# Tuning a Minibinder Against a DUF937 Domain-Containing Protein

Our target was a DUF937 domain-containing protein.

Target sequence: MDIVADLMKLSGTGDNLTLISKAVGGDANAVRSALGMGLPMIVGSMATTAAKPDGAGVLTKMMAQAGGSSPLDNLSGFLGGSQAAAGPAMISTLFGSQLAPVQNAIAQKTGLPPETVGRVLAIAAPMVLAYLGKMMGGQKTDTAGLTGLLGEQSAAALAGSPDAAALMQQLTGAQPEAGSGGIAGMFKKMLGK

Starting binder: SDDDDEKKRELRRALRINARALRRMRRRIRRDAGGANEAALEIAYQFLLHIRALLLQPYISLQ

A model of the two together, with the target as the first chain:
């Protein structure tokens, strides 16, 4: 099961990609590329949100705002409806102060204006939340379940996308060697009290 | 309190799930060492460590 791969198939197909491209005002190939970077970043930011205090509650509220499965089952109806208006607030909550750096990095890679990238992300976030809601299958949301699922889905997406992986590494401030810098940083933080 | 105990249990479970994901990713890195995706796999591993760091902060605060 792979959220990003499935949503790239859904949003990267002719009709849905055309709808998204028209809605954001961008070239279809550039919009596809922005989705390819943006979807991993959204899943990753949801994973970090879920791992924070009260983060499961934040994601549960966003899933309710996404309108169930509507973004997945009827994209044109979603884009024309009032629930699409929640997307900008969702990406502001997920990315916080990192929203502008993410938009700018994707814009540089795709040639889209940063504000167009923001519109792509604002459509993509409800799609991820709808997919997540379907994967949970009506199960109660808890921190362990959300963090576990989103962490593994984020890692899978990063492993398959060098551009998204590089951007995520930049945003987390990770050390060059996997594990060594992060472990040392955590020990230093714990001991420096 | 009962709420703090429940939060600790949830965080402990999340840390165990995260640890299993880290072990699986490390095995994948070893299997695919020198492959085309090595750098991306290492970044994915580092991301899982970042999630671990986020989980550890509130867990330690509740001890």
């Amino acid at each position: 099961m792979d959220i990003v791969a499935d949503l790239m198939k859904l949003s990267g197909t002719g009709d849905n990609l055309t709808l998204i491209s028209k809605a954001v005002g961008g070239d279809a190939n550039a919009v596809r590329s922005a989705l390819g970077m943006g979807l991993p970043m959204i899943v990753g930011s949801m994973a970090t949100t879920a791992a924070k205090p009260d983060g499961a509650g934040v994601l549960t509220k966003m899933m309710a705002q996404a309108g169930g499965s509507s973004p997945l089952d009827n994209l044109s109806g979603f884009l024309g409806g009032s629930q699409a208006a929640a997307g900008p607030a969702m990406i502001s909550t997920l990315f916080g102060s990192q929203l502008a750096p993410v938009q700018n990095a994707i814009a540089q890679k795709t040639g889209l204006p940063p504000e167009t990238v923001g519109r792509v992300l604002a459509i993509a976030a409800p799609m991820v939340l709808a997919y997540l809601g379907k994967m949970m299958g009506g199960q109660k949301t808890d921190t362990a379940g959300l963090t576990g699922l989103l962490g593994e889905q984020s890692a899978a997406a990063l492993a398959g996308s060098p551009d998204a992986a590089a951007l995520m590494q930049q945003l987390t401030g990770a050390q060059p060697e996997a594990g060594s810098g992060g472990i040392a940083g955590m020990f230093k933080k714990m001991l420096g009290k | 309190s009962d709420d703090d105990d429940e939060k600790k249990r949830e965080l402990r479970r999340a840390l165990r799930i995260n640890a299993r994901a880290l072990r699986r990713m490390r095995r994948r890195i070893r299997r695919d060492a020198g492959g085309a995706n090595e750098a991306a796999l290492e970044i994915a591993y580092q991301f899982l460590l970042h999630i671990r760091a986020l989980l550890l902060q509130p867990y330690i605060s509740l001890q």

Every structure and every change in binding here was predicted by computer, and none was measured.

## Trial 1: I17Y

I17Y left the binder's predicted hold on the target about as it was. This position lies in the binder's first helix, where isoleucine rested against the target's A144 and G148. Such small residues leave a helix surface open to a larger neighbor, but tyrosine simply met the same partners. The starting design remained the incumbent.

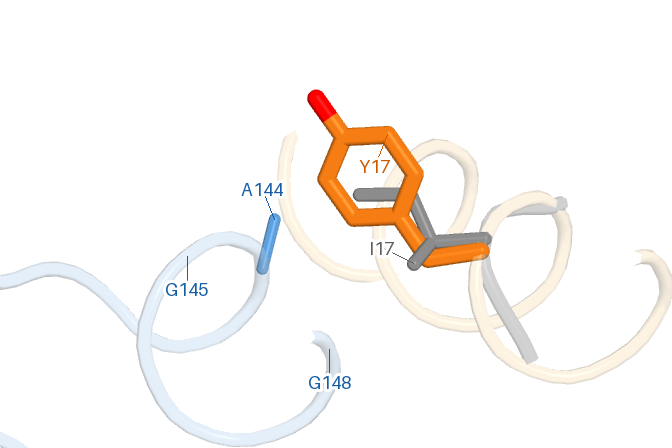
I17Y beside target A144, G145 and G148, with the old side chain in gray, the new one in orange and the target's residues in blue. In every panel, a dashed line is a polar contact in that particular model; the text counts only contacts that most of the models share.

## Trial 2: F47H and I51L

Under F47H and I51L, both in the binder's second helix, predicted affinity moved upward. The phenylalanine had touched the target's G44, A47, T48, S154, L158 and M168. Histidine kept G44, S154 and L158 and added a hydrogen bond to S154, so a smaller ring with polar nitrogens may suit this partly polar site. Leucine lay against target A47 and T48, just as isoleucine had.

Elsewhere, binder N37 gained a hydrogen bond to the backbone of target A159, binder L54 reached target K52, and binder A21 lost touch with target E152. We could not divide the credit between the mutations, and both entered the new incumbent.

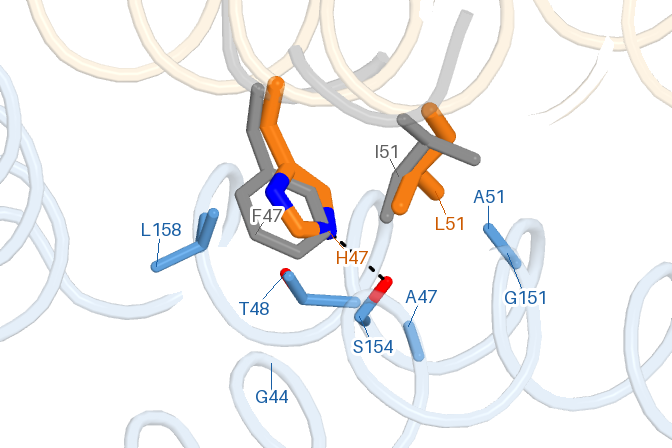
F47H and I51L among target G44, A47, T48, S154 and L158.

## Trial 3: I17Y

When I17Y was made in this updated binder, predicted binding went up. Why would the same mutation behave differently? In this background, isoleucine touched only the target's G148, whereas tyrosine spread across A144, G145 and G148. Glycine has no side chain to get in the way, so a broad ring can lie close to the helix, and here it probably covered surface that isoleucine had left open. Y17 joined the incumbent.

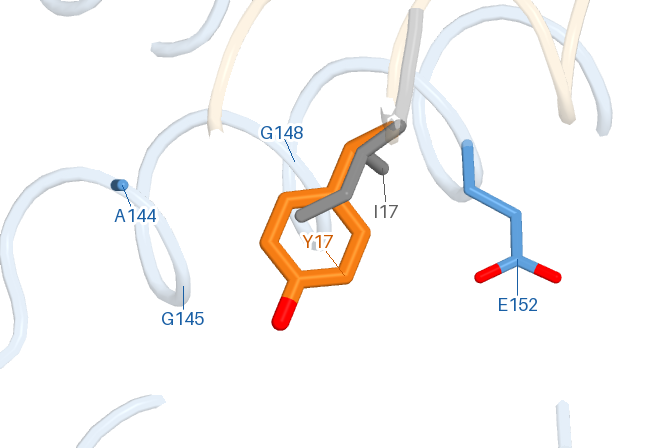
I17Y near target A144, G145, G148 and E152.

## Trial 4: E42K

The E42K variant's modelled binding paralleled the incumbent's. The glutamate, in the binder's second helix, had no lasting contact with the target. Lysine reached target F187, but binder L41 lost its contact with target A159. That trade may have cancelled out, and we kept E42.

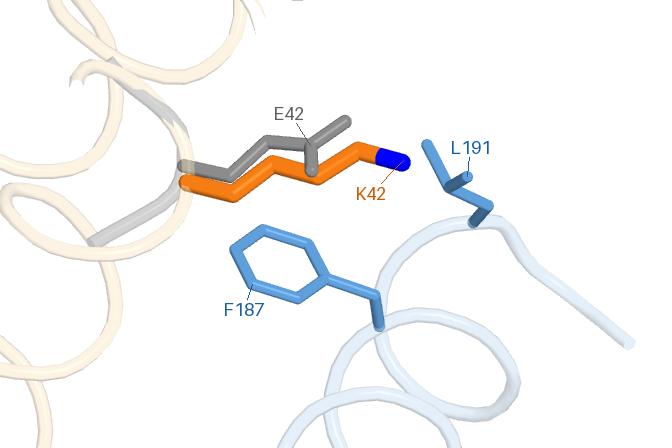
E42K with target F187 and L191.

## Trial 5: Y17S and I43F

Y17S with I43F seemed, in the predictions, to diminish affinity. Serine only grazed the target's G148 and E152, giving up the tyrosine's broad coverage. In the second helix, phenylalanine kept the isoleucine's partners, target A165 and Q169, and added L158 and M168. Meanwhile, binder N37 lost its bond to target A159, and binder L48 came away from target G151.

Losing the tyrosine ring was a plausible cause, but the bulkier F43 might also have shifted the helix. Neither mutation was kept.

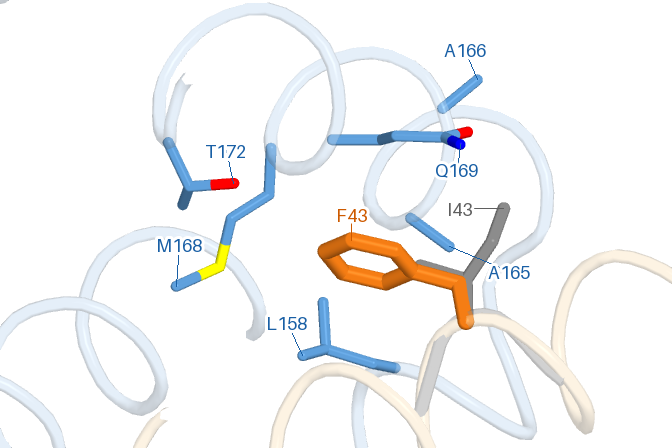
I43F among target L158, A165, M168 and Q169.

## Trial 6: A14S and E42R

The binder with A14S and E42R was predicted to match the incumbent. In the first helix, alanine had sat against the target's A144, while the more polar serine just brushed A144 and T147. Arginine at binder position 42 found no steady partner, so reversing that charge again brought no evident benefit. The incumbent stood.

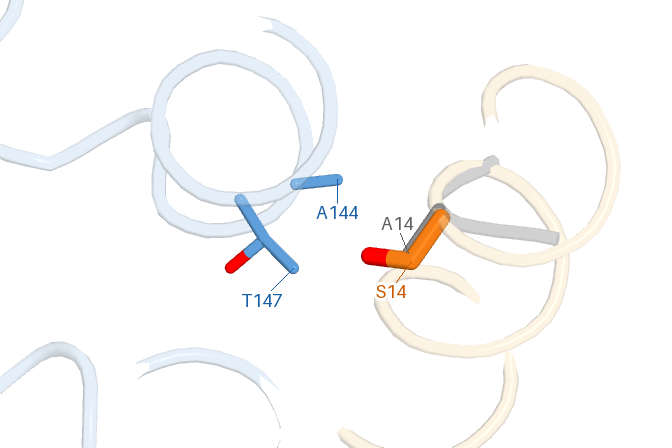
A14S beside target A144 and T147.

## Trial 7: N37F and A44R

N37F and A44R left the binder's predicted hold far looser than the incumbent's. Binder N37, in a loop, had hydrogen-bonded to the backbone of target A159, and binder A44, in the second helix, had nestled against target A155 and A159.

The variant could not be placed on the target with confidence, so we had no new contacts to read. Chemically, a phenylalanine side chain cannot make that hydrogen bond, and a long, charged arginine is hard to fit where alanine meets alanine. Either could have been responsible, and both were discarded.

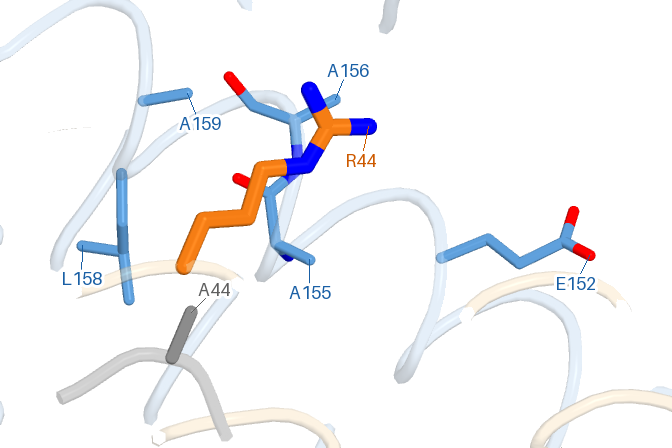
A44R near target E152, A155, L158 and A159.

## Trial 8: E10Q

Under E10Q, computed affinity hardly moved. This glutamate in the binder's first helix sat near a like charge, target D142, while hydrogen-bonding to the backbone of target A144. Glutamine removed the like charge, kept the bond and added another to target T143. You might expect that to help, and the contacts did not explain why it made so little difference. E10 stayed.

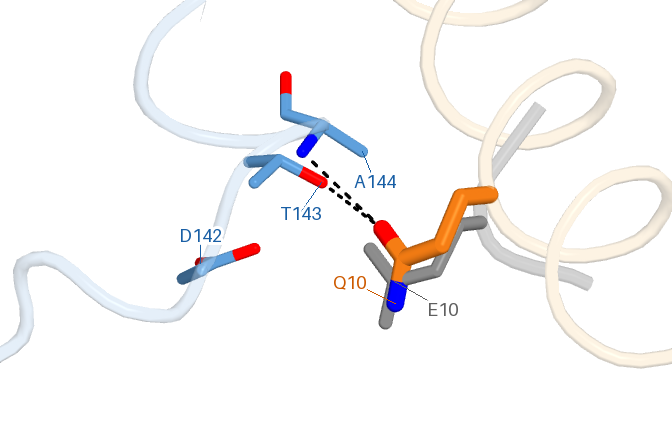
E10Q beside target D142, T143 and A144.

## Trial 9: Q46V

With Q46V in the binder's second helix, predicted binding stayed put. Glutamine had no regular partner, while valine met the target's I183. The two hydrophobic side chains were chemically compatible, but their contact apparently added little, and the incumbent was unchanged.

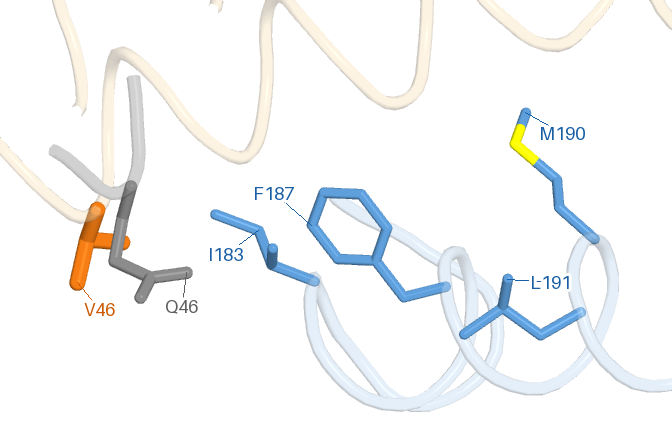
Q46V with target I183, F187 and M190.

## Trial 10: Q46H

The Q46H variant's predicted binding also ran level with the incumbent's. Histidine reached the target's I183 and M186, where glutamine had made no steady contact. Together with the valine result, this suggested that touching this hydrophobic stretch from position 46 was worth little. We kept Q46.

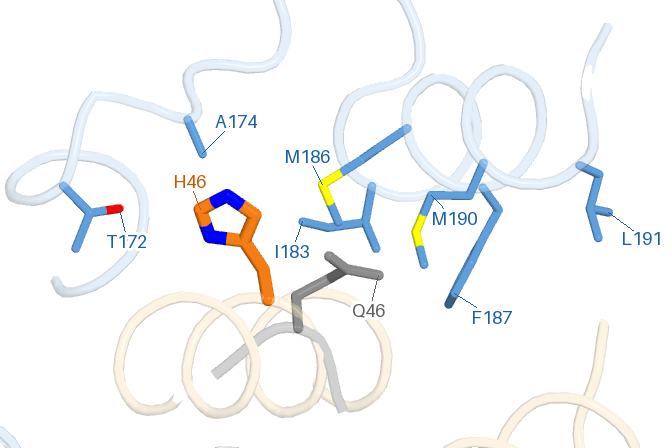
Q46H with target I183, M186 and F187.

## Trial 11: L49A and L54G

L49A with L54G appeared to leave modelled affinity intact. Both lie in the binder's second helix, and position 49 had no stable contact before or after. L54 had leaned on the target's T48 and A51, whereas glycine scarcely reached A51.

However, binder A14 and L55 picked up target T147, and binder L51 picked up target A51. These gains may have offset the missing leucine. The incumbent stayed in place.

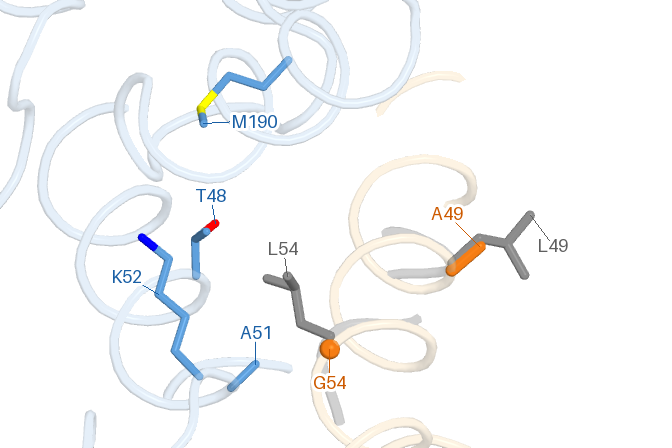
L54G and L49A with target T48, A51, K52 and M190.

## Trial 12: M25H and L55R

The binder with M25H and L55R was predicted to underperform the incumbent by a wide margin. In the first helix, histidine touched target A155, as methionine had. In the second, arginine kept the leucine's contact with target A51 and reached T147, hydrogen-bonding to its backbone. Binder L51 also gained target A51.

Yet binder N37 and L41 both lost their contacts with target A159. Putting polar or charged groups against alanines may have been costly, or the binder may have tilted, though the contacts did not fully account for so large a drop. We kept M25 and L55.

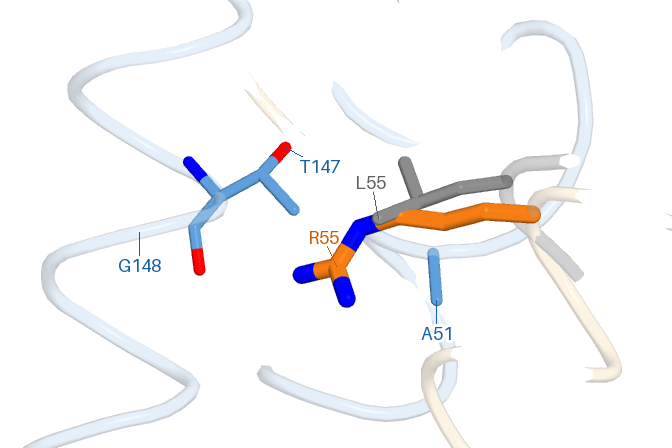
L55R beside target A51, T147 and G148.

## Trial 13: Y17M and L54Q

Y17M and L54Q left the predicted grip on the target much as it was. Methionine still covered the target's G145 and G148 but lost A144. Glutamine stayed against target A51 and replaced the leucine's nonpolar contact with target T48 by a hydrogen bond to its backbone. Binder I29 and E42 also reached target F187, and binder Y45 reached target M190.

A long, flexible side chain might therefore stand in for the ring at position 17, although the other changes could have masked a loss. Neither mutation was adopted.

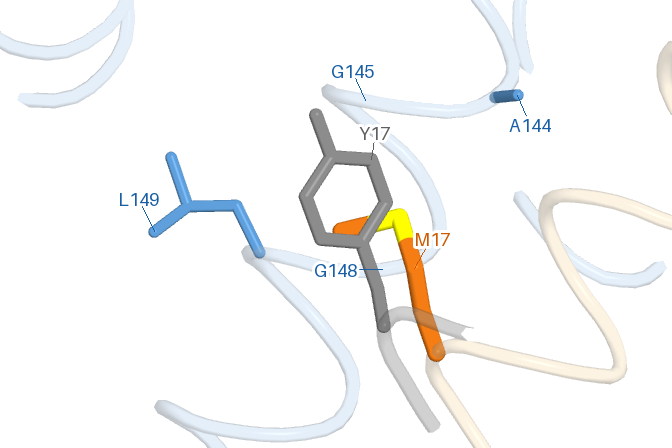
Y17M near target A144, G145, G148 and L149.

## Trial 14: E38A and P58Q

Under E38A and P58Q, predicted affinity rose above the incumbent's. These positions lie toward opposite ends of the binder's second helix, and position 38 made no steady contact as either residue. P58 had touched only the target's P53. Glutamine lay along that loop, meeting K52 and P53, and hydrogen-bonded to the backbone of target A51, while binder L54 lost target T48.

Unlike proline, glutamine can offer a hydrogen to the backbone carbonyls exposed where a target helix ends. That was an appealing explanation, but E38A could have contributed through charge or helix stability. Both went into the new incumbent.

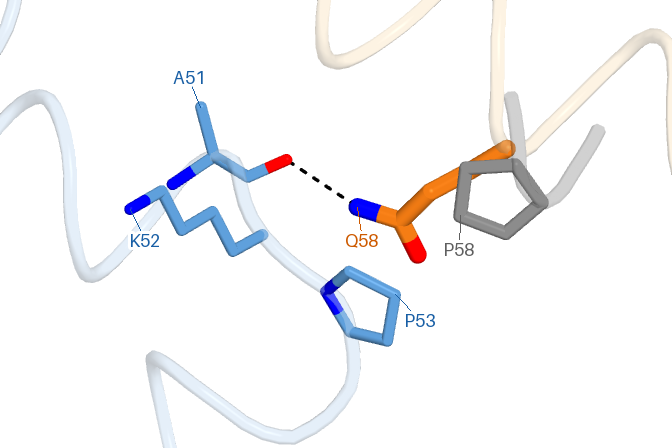
P58Q beside target A51, K52 and P53.

## Trial 15: R20Y

When R20Y was made in the binder's first helix, computed binding held steady. Arginine had only skimmed the target's E152, and tyrosine found no lasting partner. With so little contact, there was probably little to lose, and R20 stayed.

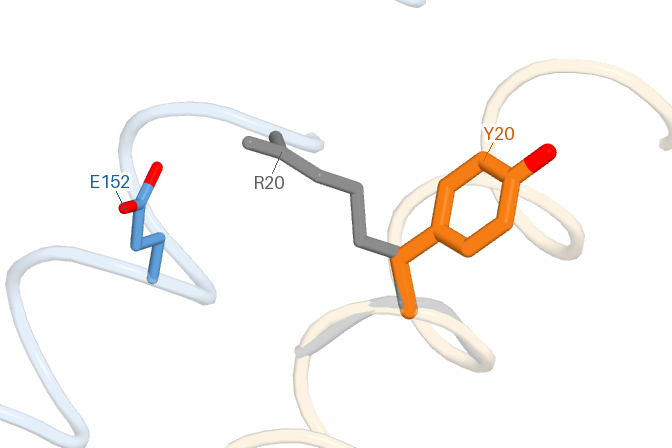
R20Y with target E152.

## Trial 16: A14S and A53G

The variant with A14S and A53G paralleled the incumbent in predicted binding. Serine loosened the alanine's contacts with target A144 and T147, and binder E10 lost a hydrogen bond to target T143. In the second helix, glycine gave up a faint contact with target F187. These small losses seemed tolerable, but the incumbent was retained.

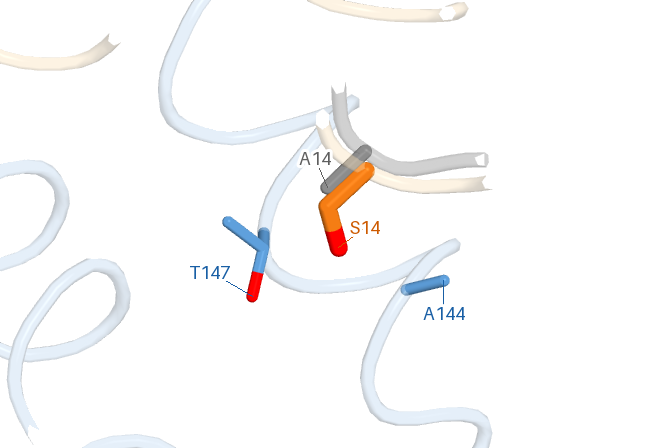
A14S beside target A144 and T147.

## Trial 17: L41M

L41M seemed to leave predicted affinity intact. In the binder's second helix, methionine rested on target A159 as leucine had, and binder M25 now reached that residue too. Either hydrophobic side chain apparently served, so we kept L41.

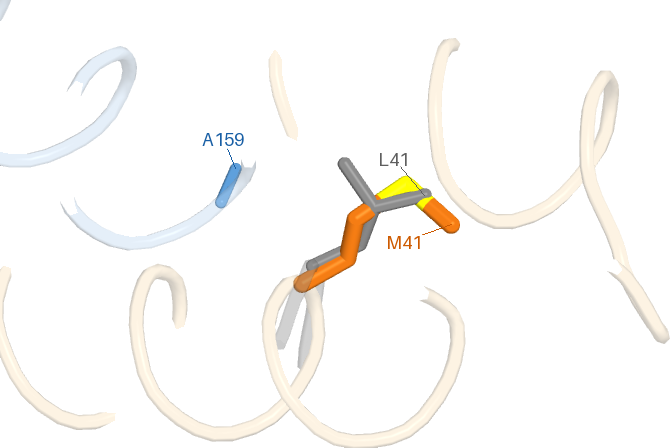
L41M beside target A159.

## What this target wants from a binder

The best design came from trial 14 and carried I17Y, E38A, F47H, I51L and P58Q. It was predicted to bind far better than the start, with a confidently modelled interface.

Final binder: SDDDDEKKRELRRALRYNARALRRMRRRIRRDAGGANAAALEIAYQHLLHLRALLLQQYISLQ

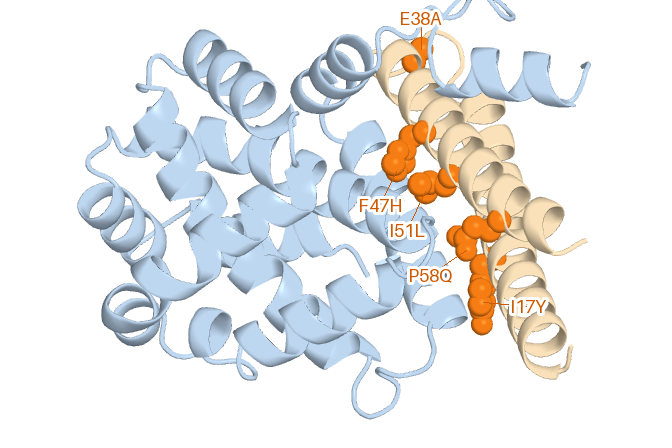
The final complex, with the target in pale blue, the binder in pale orange and side chains that differ from the start as orange spheres.

The predictions favored close, mostly nonpolar coverage of the target's alanine- and glycine-rich helices. A large side chain at binder position 17 suited target A144 and G148, and tyrosine there gave the only gain traced to a single mutation. Binder M25, A40, L41, A44 and L48 covered the target from G151 to A159, binder I43 met target A165 and Q169, and binder L51 and L55 lay against target A47, T48, A51 and T147.

The favored polar residues had specific partners: binder H47 bonded to target S154, and binder N37 and Q58 to the backbones of target A159 and A51. H47 and Q58 each arrived with a companion mutation, so their own contributions remained inferred. Binder R13 and R24 formed salt bridges with target D142 and E152, though neither was tested.

The predictions argued for keeping position 44 small, position 55 nonpolar and the N37 bond intact, and against shrinking position 17 while enlarging 43, although all these warnings came from paired mutations. Extra contacts with the target around I183 and F187 brought no clear predicted gain.